Interviewer: What is the target?

Designer: A KTSC domain-containing protein from Alteribacter, possibly just one domain of it.

Interviewer: Here is its sequence: MLNQPVKQTYYKVHKVTNSIEQKTVEHERTLTMDQNEIQTAHRSFKFKDVFDISYRPLQEEEGLLYLHTSKGVYSYMVKDDPAPFIDAFKKLDRQES

And the starting nanobody, numbered sequentially: QVQLVESGGGLVQPGGSLRLSCAASRSFDRNDLSGWYRQAPGKERESVASHISGLPPVYADSVKGRFTISRDNAKNTVYLQMNSLKPEDTAVYYCTTEDVLIGLRSWGQGTQVTVSS

Co-folded model of the target and the binder:
Amino acid sequence: MLNQPVKQTYYKVHKVTNSIEQKTVEHERTLTMDQNEIQTAHRSFKFKDVFDISYRPLQEEEGLLYLHTSKGVYSYMVKDDPAPFIDAFKKLDRQES
Amino acid sequence: QVQLVESGGGLVQPGGSLRLSCAASRSFDRNDLSGWYRQAPGKERESVASHISGLPPVYADSVKGRFTISRDNAKNTVYLQMNSLKPEDTAVYYCTTEDVLIGLRSWGQGTQVTVSS
Repeated sequence: MLNQPVKQTYYKVHKVTNSIEQKTVEHERTLTMDQNEIQTAHRSFKFKDVFDISYRPLQEEEGLLYLHTSKGVYSYMVKDDPAPFIDAFKKLDRQES
Repeated sequence: QVQLVESGGGLVQPGGSLRLSCAASRSFDRNDLSGWYRQAPGKERESVASHISGLPPVYADSVKGRFTISRDNAKNTVYLQMNSLKPEDTAVYYCTTEDVLIGLRSWGQGTQVTVSS
């Protein structure tokens, strides 16, 4: 059981393209987790439907966080260390098992 | 915008095999999350397999051990090898890919797989 929801900042990027250049715009978003669900800006997953959370570093302080769910794998680009978020998931998952 | 074209579907007897191909209009890299979904008549679309760069692929429980996803980046193609096919595998199979940095998911038109004795 968590005393408060646990949060993880993630980013979505948009590319604006013309015939000469391509520009990148970043939008900051939040994953929020409690014992019932994991919520994103666009989706909500019941906690029981998320089987695992994994992380792959890309470069320096960036990496990809993967939610492994009954509806497929979902990915989120993160710039903060996701270990606290993953550890909270594992703590809740042990309580539910 | 990525265009995806599936091929390799068809009619096959139970126990048979098919290999689905999904040709993409651009190259894949580490930031591309590729996958196969399927939808049977009267059912919701469901995830079948996902290719995650640098990690083991993920499969639905109903297909583990029978289906294999792979990606050939030199050919801009995602594959689904389907072995030991069952009537329950009958569905339209859709290829997807998502640039994980942008979040834009593209879908193919679908290819029919029918498993019938």

Where is the site?

Designer: On target strands carrying F51, Y55, R56, L64, Y66, H68 and V73, plus the S70–G72 loop. All structures and binding effects here are computational predictions, with no experimental measurements.

Interviewer: Does L55Q+E98L+V100L help or harm binding?

Designer: It harms predicted binding. Originally, binder L55 rests against target Y66, V100 meets target L64 and S75, and E98 grazes target K12 and S75. The variant has no reliable pose, and no single substitution can be blamed.

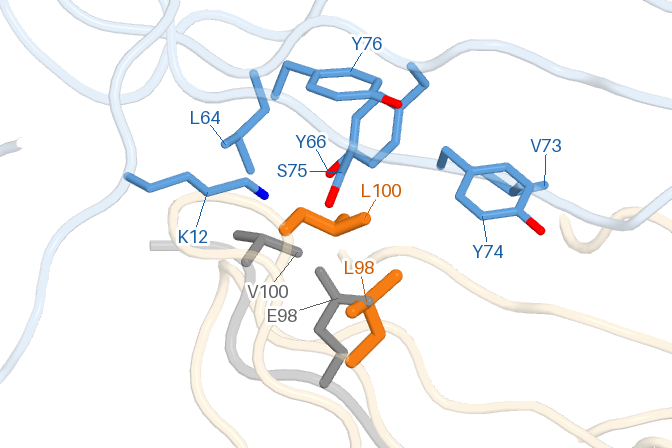
V100L and E98L near target K12, L64 and S75, with old side chains gray, new ones orange and target residues blue. In every panel, a dashed line is a polar contact in that particular model; the discussion ignores those that don't recur across predictions.

Interviewer: Does V58A bind more or less avidly?

Designer: About equally, in the prediction. This CDR2 alanine keeps target H68 but loses target V73. The pose shifts, and new hydrogen bonds, binder S47 to target S70 and binder S50 to target H68, may offset the lost packing. We keep valine.

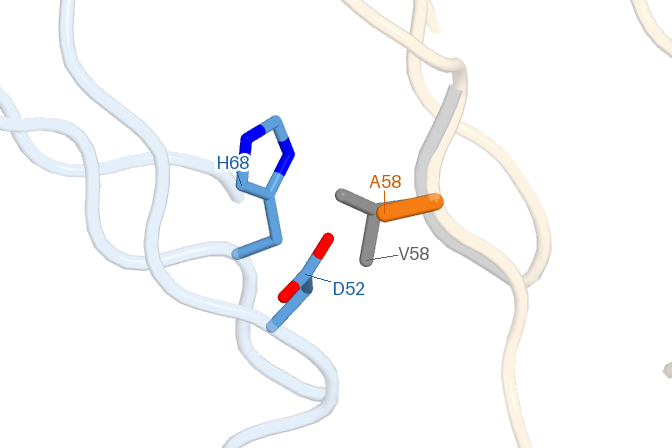
V58A beside target D52 and H68.

Interviewer: Is I52L+L101V worth pursuing?

Designer: No, predicted binding is worse. Binder I52 lies against target Y66 and V73, while L101 touches target M77 and makes a backbone hydrogen bond with target V13. The variant's placement is uncertain. Both substitutions stay hydrophobic, so shape may matter.

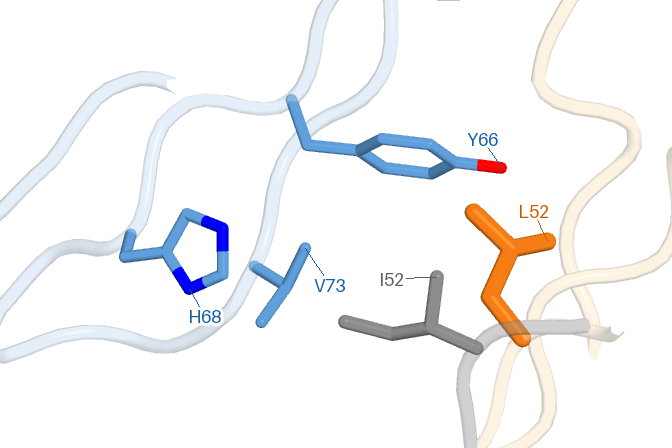
I52L among target Y66, H68 and V73.

Interviewer: Does N31F help or harm?

Designer: Neither, computationally. In CDR1, asparagine only brushes target L58, whereas phenylalanine settles against target L58 and L64. The extra hydrophobic contact brings no clear benefit, so we leave it out.

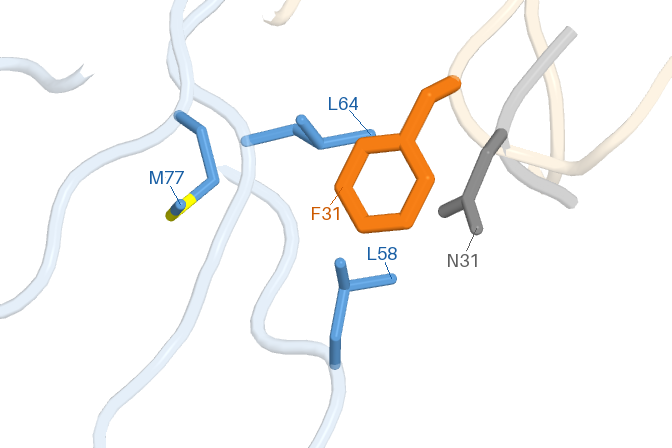
N31F near target L58, L64 and M77.

Interviewer: How avidly does I52R+S53T+I102E bind?

Designer: Far less, as modelled. Binder I52 starts against target Y66 and V73, S53's backbone hydrogen-bonds to target R56, and I102 skims target K12 and V13. No dependable pose emerges. Arginine may suit that hydrophobic patch poorly, but it isn't isolated here.

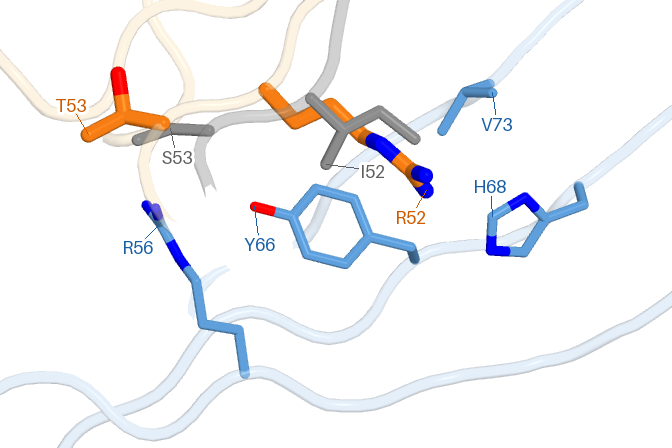
I52R and S53T near target R56, Y66, H68 and V73.

Interviewer: Is I52Y alone worth pursuing?

Designer: No, it is predicted to bind far worse, with no trustworthy pose. I infer that the space by target Y66 and V73 suits compact, branched isoleucine better than a large ring.

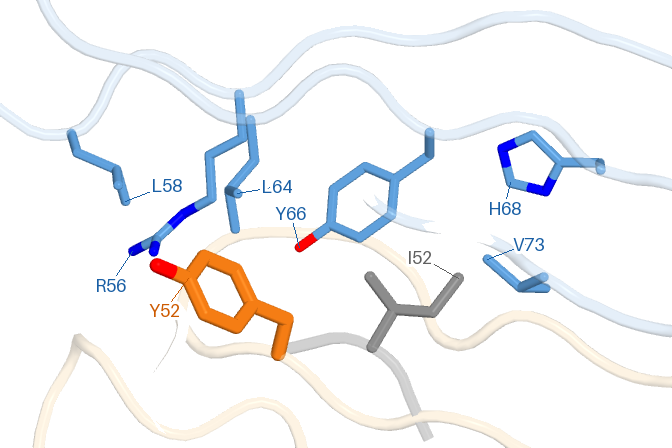
I52Y amid target R56, Y66, H68 and V73.

Interviewer: What does L33V+L104E do?

Designer: Little to predicted binding. Binder residue 33 keeps target V73 and adds Y66, while 104 has no lasting contact either way. The pose shifts, bringing binder Y37 against target K71 and G72 but losing packing elsewhere. Neither substitution is kept.

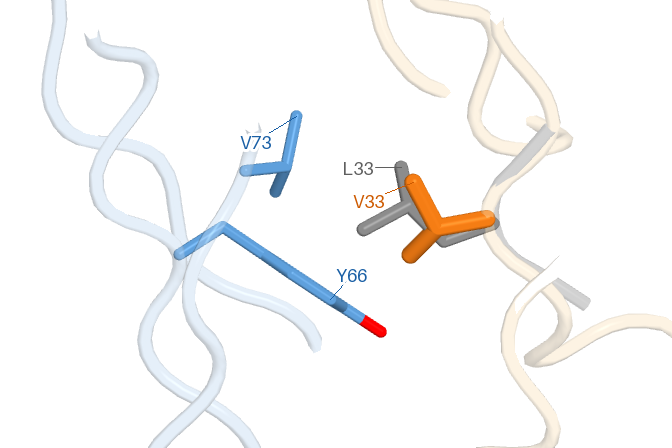
L33V beside target Y66 and V73.

Interviewer: Is G54S+E98Q more or less avid?

Designer: About equally avid, by prediction. Binder residue 54 still just grazes target R56, and glutamine loses E98's faint contacts. A shifted pose trades some packing on target V73 and M77 for contacts with the target's loop. The working design stands.

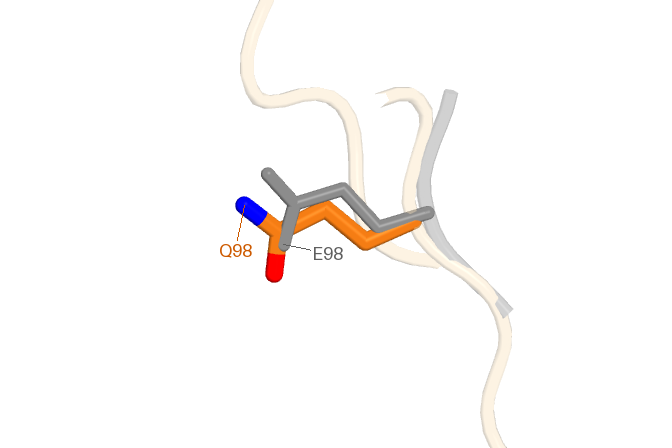
E98Q, with no target residue close enough to be drawn.

Interviewer: Is V100E+L101I+I102E worth pursuing?

Designer: No, computed binding is far worse. This CDR3 stretch originally meets target L64, S75, V13 and M77, and the variant cannot be placed reliably. Putting charges near those mostly nonpolar residues may be costly.

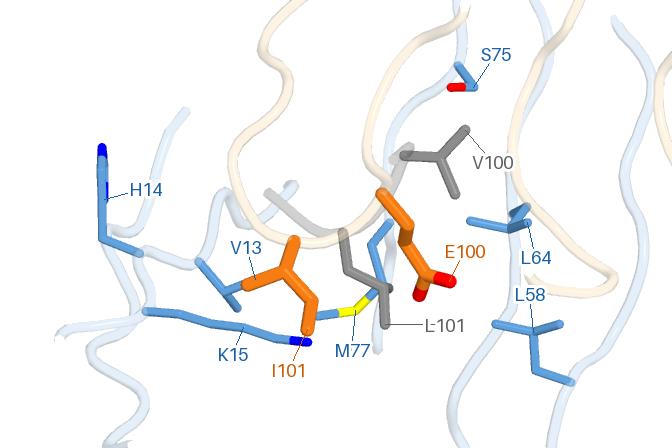
V100E and L101I near target V13, L64, S75 and M77.

Interviewer: Does L55D+V100W+I102W help or harm?

Designer: It harms, in the model, leaving the pose unresolved. Aspartate replaces the leucine against target Y66, and tryptophans replace smaller side chains near target L64 and V13. Charge, bulk or both could be responsible.

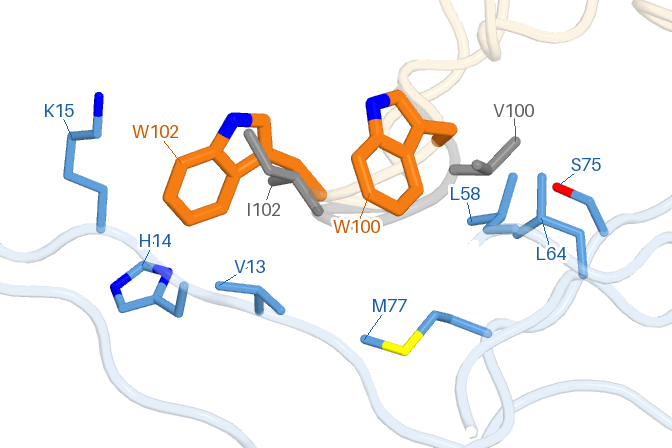
V100W and I102W near target V13, L64 and M77.

Interviewer: How avidly does R30I+L33V+L104G bind?

Designer: More avidly, as predicted, so it becomes the working design. Binder R30 only skims target R56, L58 and L64. Isoleucine lies against R56 and hydrogen-bonds to it through the backbone, so removing a positive charge there may help. Binder V33 keeps target V73, and residue 104 still makes no stable contact. The pose shifts, engaging the target's loop through binder Y37 and S47 while loosening elsewhere. The substitutions share the credit.

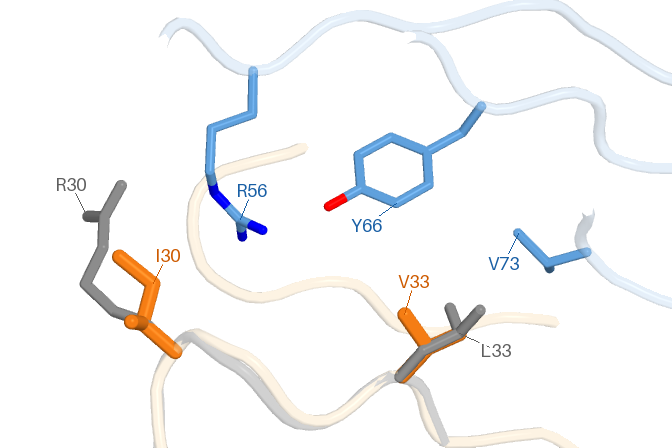
R30I and L33V near target R56, Y66 and V73.

Interviewer: Is I52N+V100I worth pursuing?

Designer: No, it is expected to bind far worse. In the working design, binder I52 sits against target Y66 and H68, and V100 lightly touches target L64, Y66 and S75. The variant has no convincing pose. That fits a preference for isoleucine at 52, though V100I could contribute.

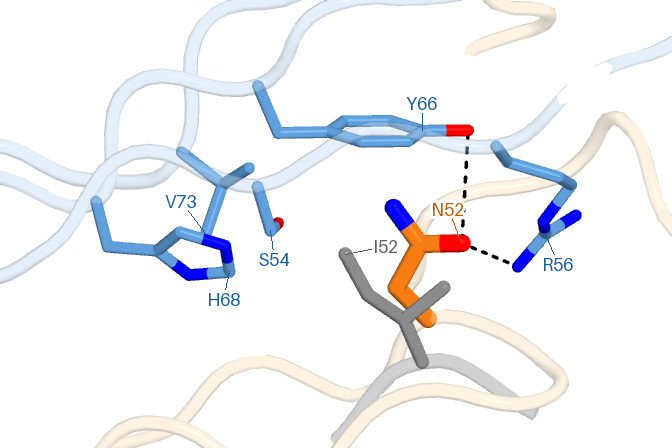
I52N near target R56, Y66, H68 and V73.

Interviewer: Does I30E+R105Y help or harm?

Designer: It harms predicted binding greatly. Binder I30 engages target R56, and R105 in CDR3 hydrogen-bonds to target V73's backbone. Glutamate might seem a natural partner for R56, yet no credible pose results. Either substitution could be responsible.

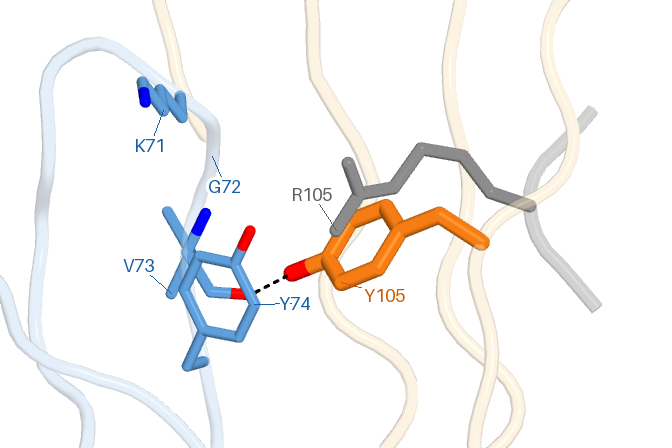
R105Y near target K71, G72, V73 and Y74.

Interviewer: Is V58A+R105E more or less avid?

Designer: More avid, the prediction says, and both are carried forward. Binder residue 58 gives up target F51 and D52 but keeps H68, and E105 loses arginine's hydrogen bond. Those losses don't explain the gain. V58A was neutral earlier, but in a different background, so I can't credit R105E alone.

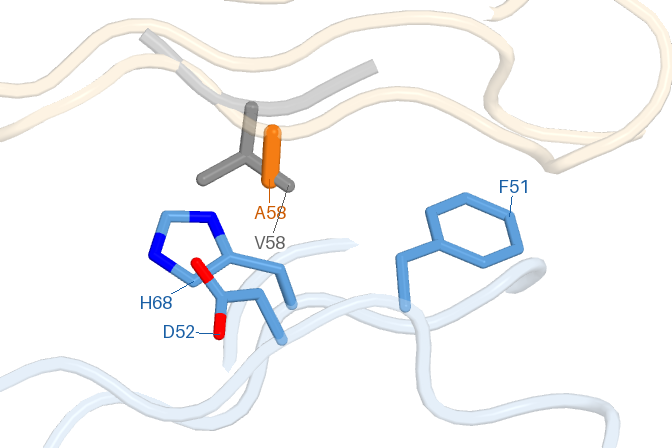
V58A beside target F51, D52 and H68.

Interviewer: Is E98L alone worth pursuing?

Designer: Yes, modelled binding is better, and it joins the working design. Glutamate has no persistent contact here, whereas leucine brushes target V73, and binder V100 now rests against target Y66. Removing a charge beside this hydrophobic surface may help CDR3 settle. Its earlier showing came with other substitutions and another background.

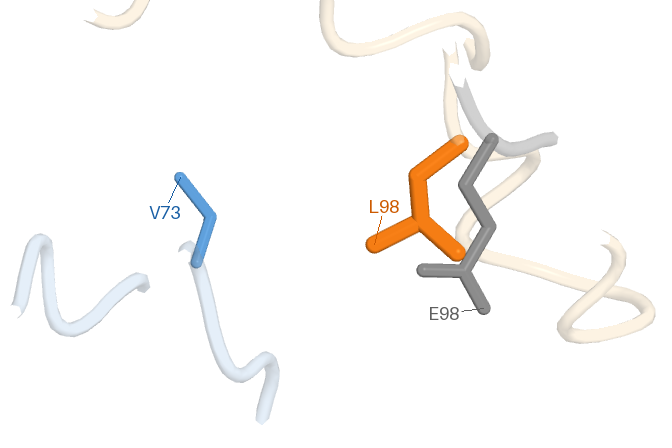
E98L beside target V73.

Interviewer: Does N31F+D32I+I102L help or harm?

Designer: Neither, by prediction. Binder residue 31 goes from no lasting contact to meeting target L58 and L64, V100 gains target S75, and 32 and 102 stay unengaged. Again the added packing brings no clear benefit, so none is kept.

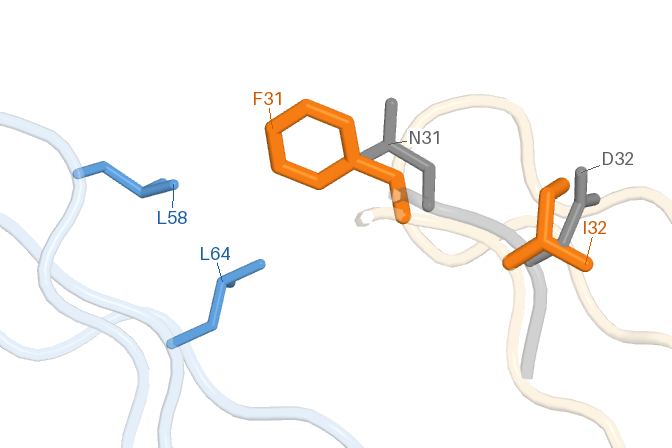
N31F and D32I near target L58 and L64.

Interviewer: Which design is best overall?

Designer: The one carrying R30I+L33V+V58A+E98L+L104G+R105E. It is predicted to bind far better than the start, with moderate confidence in the interface.

Its sequence is: QVQLVESGGGLVQPGGSLRLSCAASRSFDINDVSGWYRQAPGKERESVASHISGLPPAYADSVKGRFTISRDNAKNTVYLQMNSLKPEDTAVYYCTTLDVLIGGESWGQGTQVTVSS

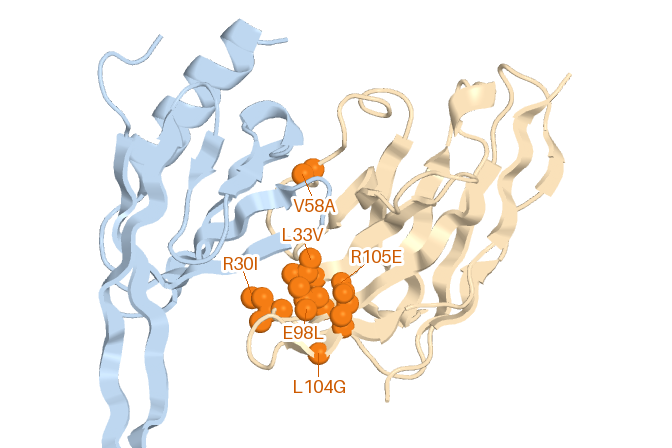
The final complex, with the target pale blue, the binder pale orange and side chains differing from the start as orange spheres.

Interviewer: What does this target want from a binder?

Designer: The predictions favor modestly sized hydrophobic side chains over its strands. Binder I52, L55 and V100 gather around target Y66, I52 and A58 meet target H68, V33 and more lightly L98 meet target V73, and I30 lies against target R56. Polar contacts complete the interface: binder Y37 and S47 hydrogen-bond to the backbone of target K71 and S70, S50 to target H68, and S53's backbone to target R56.

They favor keeping isoleucine at binder position 52 and, above all, avoiding tyrosine there. Polar replacements at 55 and changes at 100 also look risky, though they only appear in combinations. Extra contact, as with phenylalanine at 31, need not improve predicted binding.